The target is a TOBE domain-containing protein from Rhodobacterales.

Target sequence: MNFLSVTKTADRLMFGDGQSVAASGKLAELPNGNYMAGFRPNHLEIAKHSPDALEFTATLSVTEITGSETFVHLDHHGERWVGLIHGVHSLDIGKPITVHLDPSHVYIFGEDGRLFAPASYALAA

Starting nanobody, numbered sequentially along the chain: QVQLQESGGGLVQPGGSLRLSCAASGSTEGISGMGWYRQVPGKERELVATIVPNFPDLFADSARGRFTISRGNAKNTVYLQMNNLKPEDTAVYYCWSESTGHGHLETWGQGTQVTVSS

Here is the predicted structure of the unmutated complex.
Amino acid sequence: MNFLSVTKTADRLMFGDGQSVAASGKLAELPNGNYMAGFRPNHLEIAKHSPDALEFTATLSVTEITGSETFVHLDHHGERWVGLIHGVHSLDIGKPITVHLDPSHVYIFGEDGRLFAPASYALAA
Amino acid sequence: QVQLQESGGGLVQPGGSLRLSCAASGSTEGISGMGWYRQVPGKERELVATIVPNFPDLFADSARGRFTISRGNAKNTVYLQMNNLKPEDTAVYYCWSESTGHGHLETWGQGTQVTVSS
Repeated sequence: MNFLSVTKTADRLMFGDGQSVAASGKLAELPNGNYMAGFRPNHLEIAKHSPDALEFTATLSVTEITGSETFVHLDHHGERWVGLIHGVHSLDIGKPITVHLDPSHVYIFGEDGRLFAPASYALAA
Repeated sequence: QVQLQESGGGLVQPGGSLRLSCAASGSTEGISGMGWYRQVPGKERELVATIVPNFPDLFADSARGRFTISRGNAKNTVYLQMNNLKPEDTAVYYCWSESTGHGHLETWGQGTQVTVSS
């Protein structure tokens, strides 16, 4: 699982880069403060498939093509991320790439590891 | 390649206990995280409890205070002790592992059925 620090401020979750999403449902009830967002590698995408997708720039350190999929190892502000990208991609190691994340695939944890909000998508993965 | 073998599922009455075991075999040196997810038919897999690197153990709220995740003496074994089981805990429980290094791999077990009914 990949991790990203987030801040609850009133009715929003702040990602620290100017991006935010509405804190609705269970998230609206969270106390303001620091939390940890988690997401699975298969939900990190090269292409933007939703207008609401979060966008991150990370440095590519390793690629590995396995059949019809590509693993990418990324450095995002000192955090190691892994993506499992559908399709075969040729990417430039050591260069920045832009990756996308649908907020519906994000888990919200407390700093103690307690799950406060599961991924909110209704469809089976 | 990593293979995961779950055991310990079964039928139990409400308030009962089960201990799930998962043993990893194969190329296990890169394993950095292990734990359990569960799936109710028609729903997505949900996190139950996991051990991950450089972070406290992750728990679903439903597992807090009832379930305990631990590593065995063999480092590639993980246990889920489930106490005070409730009918809503009925699901297929999947062992999960995460590897670091070249090619990030999530590996899933075949699943073990846990049924809590009176």

Every structure and binding outcome here is a computed prediction, and none has been checked by experiment.

## Step 1: T100I

Q: The binder's T100, in CDR3, has no steady contact with the target. What is the net effect on binding of T100I?

A: A predicted net loss, so the starting nanobody remains the working design. The variant has no reliable pose. Isoleucine trades a hydroxyl for more hydrocarbon, but the contacts don't explain why that hurts here.

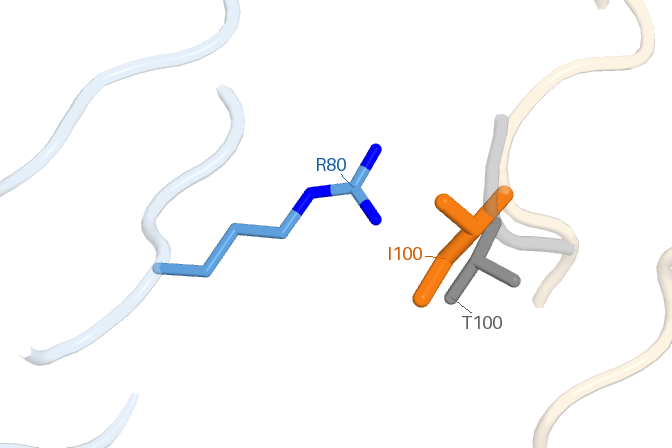
T100I overlaid on the earlier pose near target R80, with the old side chain gray, the new one orange and target residues blue. Here and below, any dashes link polar atoms that lie close in one sampled model; some don't hold up in repeat predictions, and the text doesn't count them.

## Step 2: G103L

Q: The backbone of G103, in the binder's CDR3, hydrogen bonds to target E64. How is binding affected by G103L?

A: Negatively, in the prediction, and the edit is dropped. No dependable pose emerges. Glycine allows tight turns and close approaches, so leucine may bend or crowd this part of the loop.

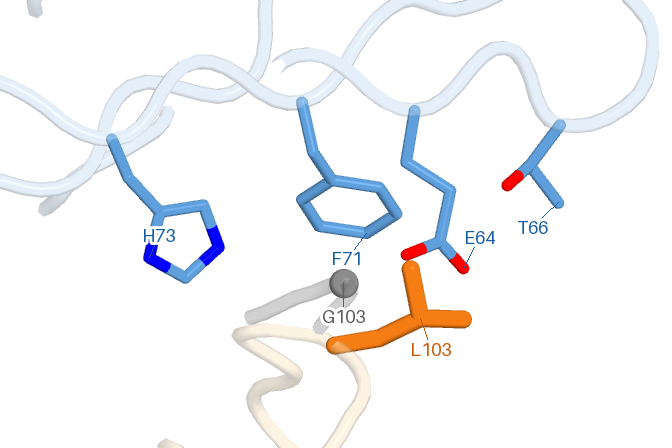
G103L overlaid on the earlier pose, with target E64, T66, F71 and H73.

## Step 3: P56Q, D57S and L58F

Q: In the binder's CDR2, P56 rests against target D112, D57 grazes target D112 and G113, and L58 sits against target F3, F109 and G113. If P56Q, D57S and L58F were made, would binding suffer?

A: Yes, binding is expected to suffer, and the working design stays. The variant's placement is uncertain. A phenylalanine might be too bulky beside the target's two aromatic rings, though any of the three edits could be responsible.

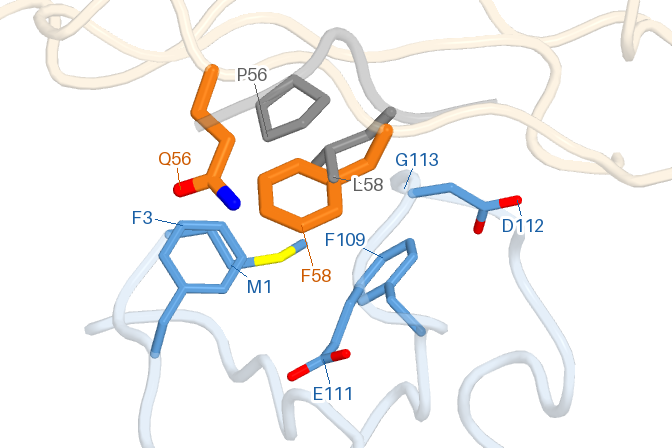
L58F and P56Q, with target F3, F109, D112 and G113.

## Step 4: P56L

Q: The binder's P56 lies against D112 in a target loop. What is the net effect of P56L alone?

A: No net effect is predicted, and proline stays. Leucine may supply similar nonpolar surface, but the variant lacks a trustworthy pose, so the tie is weak evidence that it fits.

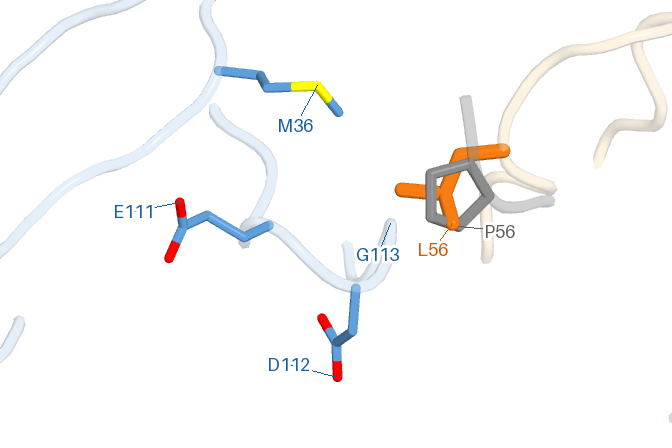
P56L, with target M36, E111, D112 and G113.

## Step 5: F59P, G103R and L105I

Q: The binder's F59, in CDR2, forms backbone-to-backbone hydrogen bonds with target G113 and L115. In CDR3, G103 bonds to target E64 and L105 touches target F71. How is binding affected by F59P, G103R and L105I?

A: Negatively, according to the model, and none is kept. There is no convincing pose. Proline lacks a backbone NH and could break the pairing with the target loop, although the two CDR3 edits are suspects too.

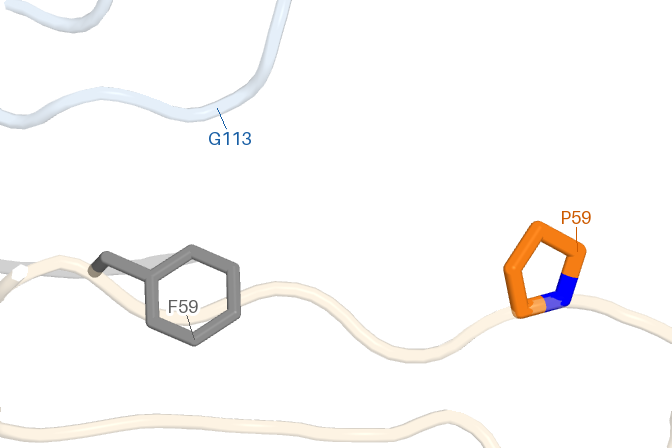
F59P overlaid on the earlier pose, beside target G113.

## Step 6: P56A

Q: The binder's P56 still contacts target D112. If P56A were made, would binding suffer?

A: Yes, predicted binding falls, so the edit is discarded. The pose is again uncertain. Since leucine roughly matches proline, the trouble may be alanine's small size more than the loss of the ring.

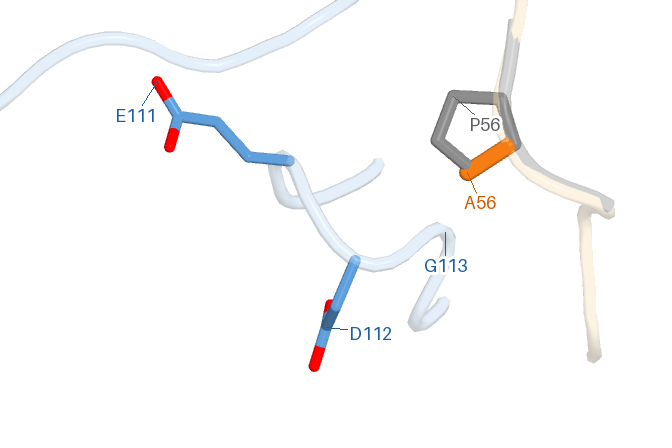
P56A, with target E111, D112 and G113.

## Step 7: G33E and H102S

Q: The binder's G33, in CDR1, makes no steady contact, and its H102, in CDR3, only brushes target E64. What is the net effect of G33E with H102S?

A: A large predicted gain, and both edits enter the working design. E33 hydrogen bonds to the backbone of target M1, while S102 has no lasting contact. Elsewhere, the binder's W96 now lies against target R40, and its E98 forms a salt bridge with R40 and touches target P41.

The glutamate may add an anchor while the smaller serine lets CDR3 settle, but their contributions can't be separated.

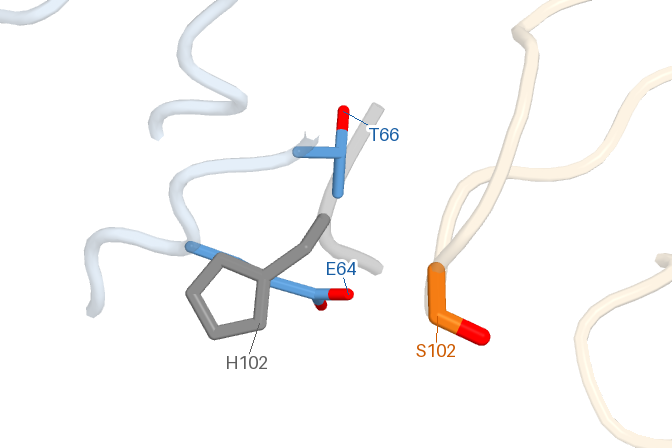
H102S near target E64 and T66, with the old binder overlaid on the new pose.

## Step 8: E33L and E106T

Q: The binder's E33 bonds to the backbone of target M1, and its E106, in CDR3, leans on target R40 and forms a salt bridge with it. How is binding affected by E33L and E106T?

A: Very negatively, in the prediction, and both glutamates stay. No reliable pose remains. Leucine's side chain can't hydrogen bond and threonine can't form a salt bridge, so either loss may matter.

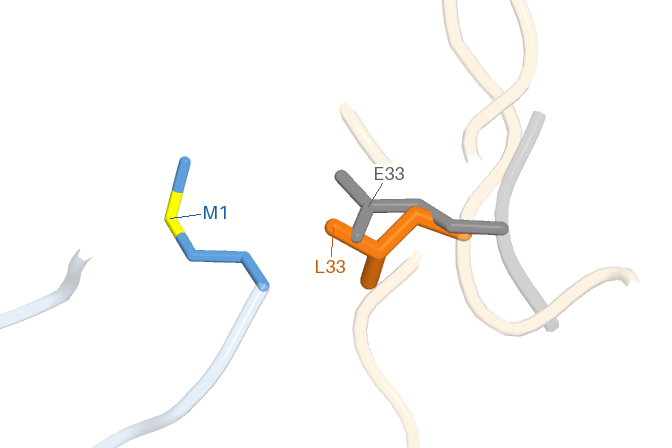
E33L, beside target M1.

## Step 9: E98N and G103R

Q: In the binder's CDR3, E98 bonds to the backbone of target M1, pairs with target R40 and touches target P41. G103 now only skims target T66 and F71. If E98N and G103R were made, would binding suffer?

A: Yes, modelled binding suffers badly, and the pair is rejected. The variant can't be placed with confidence. Asparagine is shorter than glutamate and uncharged, so it probably can't maintain those contacts, while arginine may crowd the space glycine leaves.

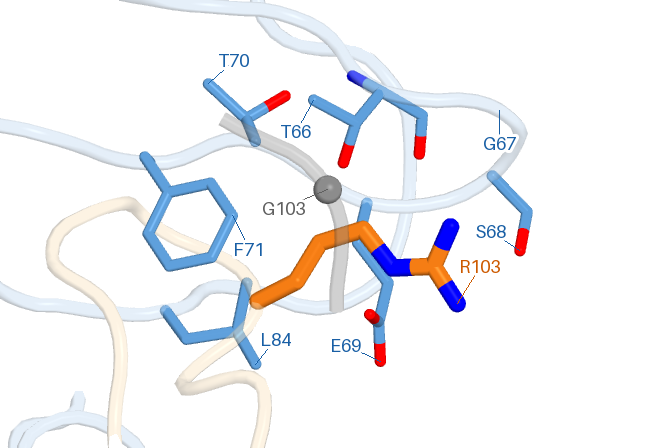
G103R overlaid on the earlier pose, with target T66, E69, F71 and L84.

## Step 10: V52D

Q: The binder's V52, in CDR2, sits against F3 on a target strand. What is the net effect of V52D?

A: A large predicted loss, so valine stays. D52 makes no steady contact. The binder's L47 also loses touch with target F109, and its P56 with target D112. This single edit suggests that a charge is poorly suited to the aromatic patch, and that disturbing one hydrophobic contact can loosen others.

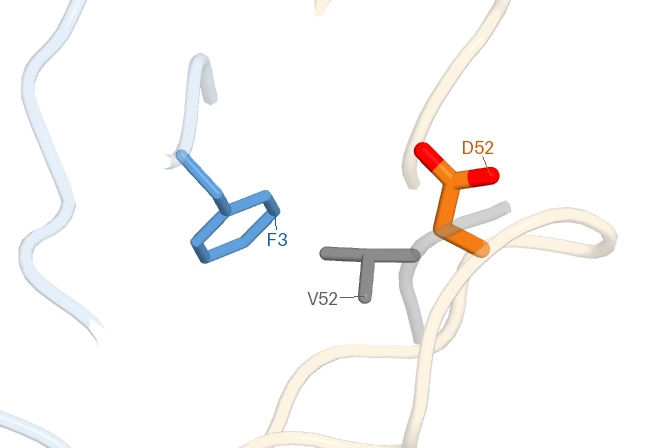
V52D, beside target F3.

## Step 11: D57I

Q: The binder's D57 sits at the fringe of target D112 and G113. How is binding affected by D57I?

A: It isn't, really, as far as the model can tell, and aspartate stays. I57 grazes the same residues, while the binder's L58 loses contact with target G113. Position 57 seems too peripheral for a hydrophobic side chain to pay off.

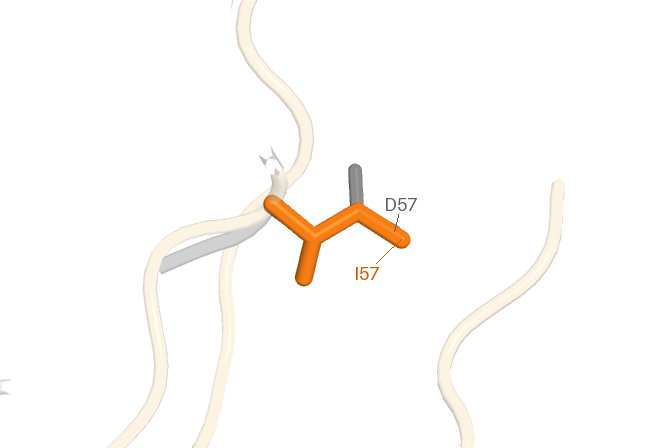
D57I, with no target residue close enough to be drawn.

## Step 12: S99E and E106D

Q: In the binder's CDR3, S99 lightly touches target F71, and E106 holds its salt bridge with target R40. If S99E and E106D were made, would binding suffer?

A: Yes, a steep drop is predicted, and neither is kept. The pose becomes unreliable. Aspartate keeps the charge but may fall short of R40, and the new glutamate may be unwelcome near the target's aromatic ring. Either could account for the drop.

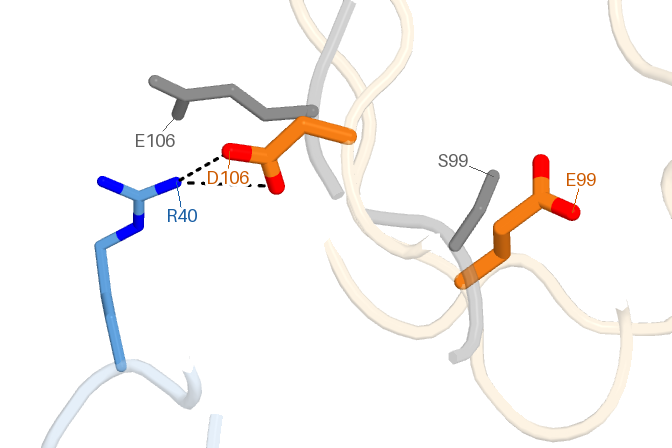
E106D and S99E, with target R40.

## Step 13: F59W and L105V

Q: Besides its backbone bonds, the binder's F59 now rests on target G113 and R114, and its L105 nestles against target P41, N42 and L84. What is the net effect of F59W and L105V?

A: A large computed loss, leaving the working design unchanged. No dependable pose is found. Both edits are hydrophobic, so shape is a plausible culprit: tryptophan may crowd its site, or valine may underfill its own.

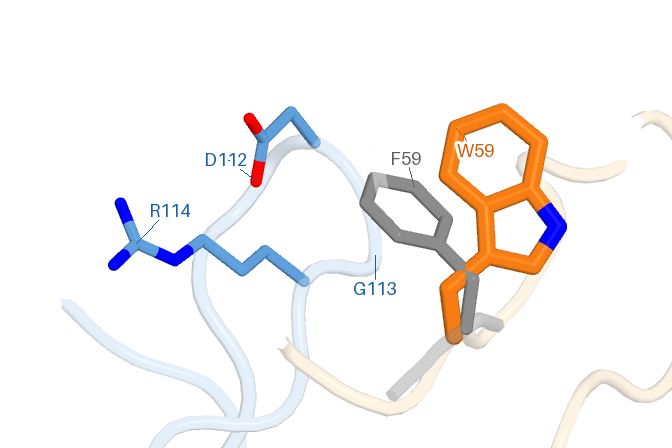
F59W overlaid on the earlier pose, with target D112, G113 and R114.

## Step 14: D57E and T100I

Q: The binder's D57 grazes target D112 and G113. Its T100 now touches target V82 and makes a backbone hydrogen bond to target H73. How is binding affected by D57E and T100I?

A: Negatively, by prediction, and both are set aside. E57 remains peripheral. I100 contacts target F71 and V82, but the bond to H73 is gone. That trade may be unfavorable, or the longer acid at 57 may be repelled by target D112.

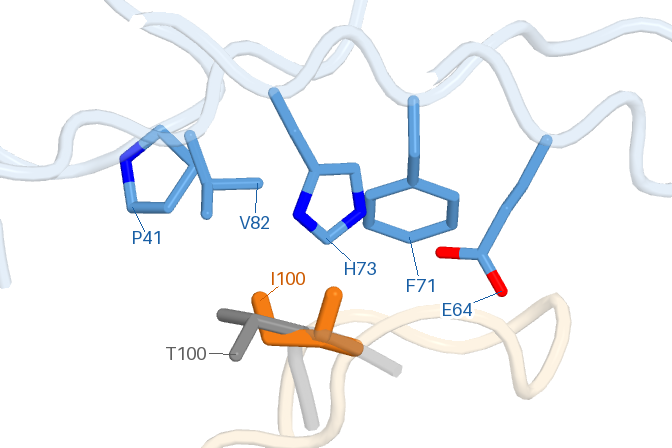
T100I, with target F71, H73 and V82.

## Step 15: S99N

Q: The binder's S99 makes only glancing contact with target F71. If S99N were made, would binding suffer?

A: No, binding is actually predicted to improve, and N99 joins the working design. Its own contact with F71 is just as faint. However, the binder's E33 gains a salt bridge with target R40, while its E106 loses one. The benefit is probably indirect, perhaps through a shift in CDR3.

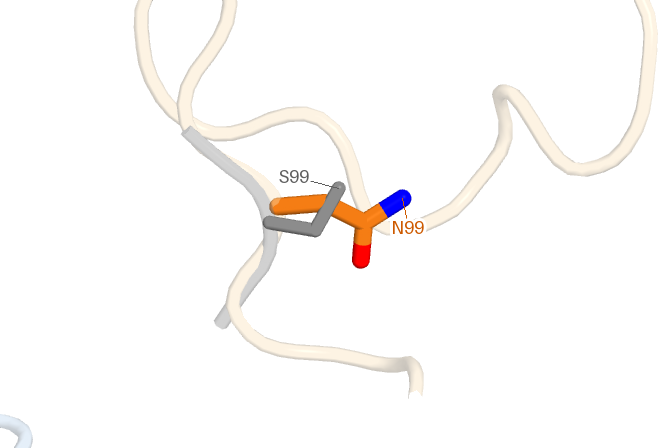
S99N, with no target residue near enough to be drawn.

## Step 16: F55I, T100H and L105T

Q: The binder's F55, in CDR2, covers target F3 and M36. Its T100 touches target V82, and its L105 meets target P41, N42 and L84. What is the net effect of F55I, T100H and L105T?

A: A large predicted loss, and all three are dropped. There is no trustworthy pose. Removing an aromatic ring and putting polar groups at two largely nonpolar sites could each weaken packing, so no one edit takes the blame.

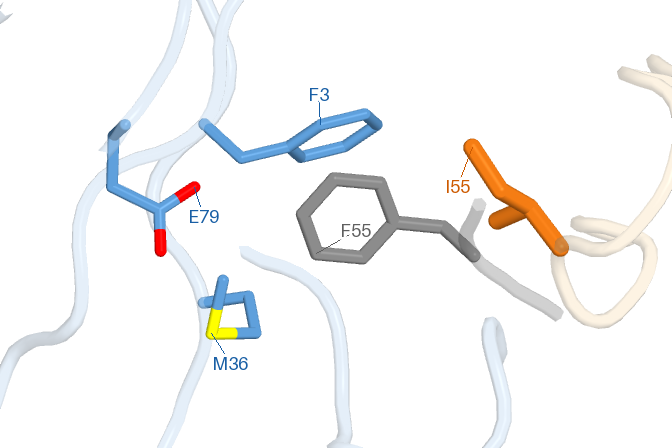
F55I overlaid on the earlier pose, with target F3, M36 and E79.

## Step 17: E29S, D57N and T100I

Q: The binder's E29, in CDR1, has no steady contact, its D57 skims target D112 and G113, and its T100 touches target V82. How is binding affected by E29S, D57N and T100I?

A: Positively, in the model, and all three enter the working design. S29 and N57 add no contacts of their own. I100 lies against target F71 and V82, and the binder's F55 now reaches target E111.

T100I appears in two earlier losses, so any benefit seems to depend on context. This time N99 is present, and T100 has no bond to target H73 to give up. Shedding two negative charges might also help, though removing the one at 57 alone makes little difference in step 11.

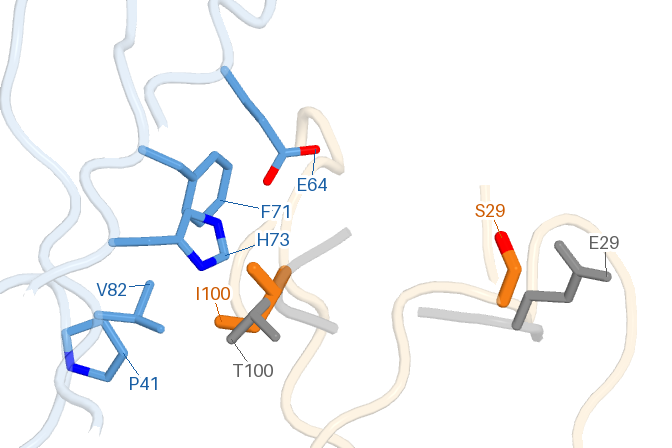
T100I and E29S, with target F71, H73 and V82.

## Step 18: P56N

Q: The binder's P56 continues to rest on target D112. If P56N were made, would binding suffer?

A: No, it is predicted to hold steady, and proline stays. N56 keeps the D112 contact and hydrogen bonds to the backbone of target E111. The binder's F55 gains contact with target G113, but its L47 loses target F109. These changes may simply cancel.

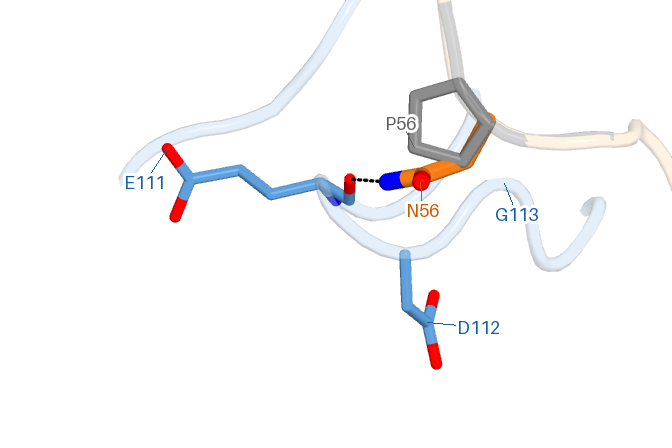
P56N, with target E111, D112 and G113.

## What this target wants

The best design overall comes from step 17 and carries E29S, G33E, D57N, S99N, T100I and H102S. Its modelled interface is confident, and its predicted binding is far better than the starting nanobody's.

Final sequence: QVQLQESGGGLVQPGGSLRLSCAASGSTSGISEMGWYRQVPGKERELVATIVPNFPNLFADSARGRFTISRGNAKNTVYLQMNNLKPEDTAVYYCWSENIGSGHLETWGQGTQVTVSS

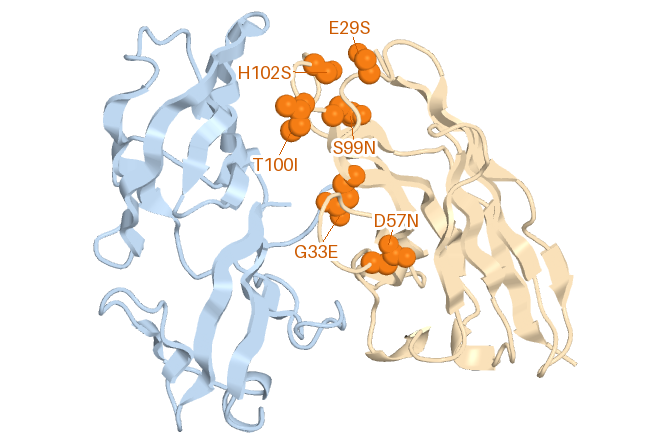
The whole final complex, with the target pale blue, the binder pale orange and side chains that differ from the start as orange spheres.

The predictions favor hydrophobic cover for target F3, M36 and F109, supplied by the binder's L47, V52, F55 and L58. Next to this patch, the binder's F59 pairs its backbone with target G113 and L115, and its framework residue D61 forms a salt bridge with target R114. Binder position 56 tolerates asparagine and, less certainly, leucine, while position 57 accepts polar or nonpolar side chains.

Around target M1 and R40, the favored designs use glutamates at binder positions 33 and 98, both bonding to the M1 backbone. The binder's Y37 hydrogen bonds to R40 and its W96 lies against it. Salt bridges to R40 come and go, so no particular one appears essential.

In CDR3, the predictions favor asparagine at 99 and leucine at 105, which meets target P41, N42, F71 and L84. Isoleucine at 100 covers target F71 and V82, but is favored only alongside the other final edits.

The clearest things to avoid are aspartate at binder position 52, alanine at 56 and a bulky replacement for G103. Changes to the binder's F55, L58, F59, E98, L105 and E106 also accompany predicted losses, but only in combinations, so the case for keeping each is less certain.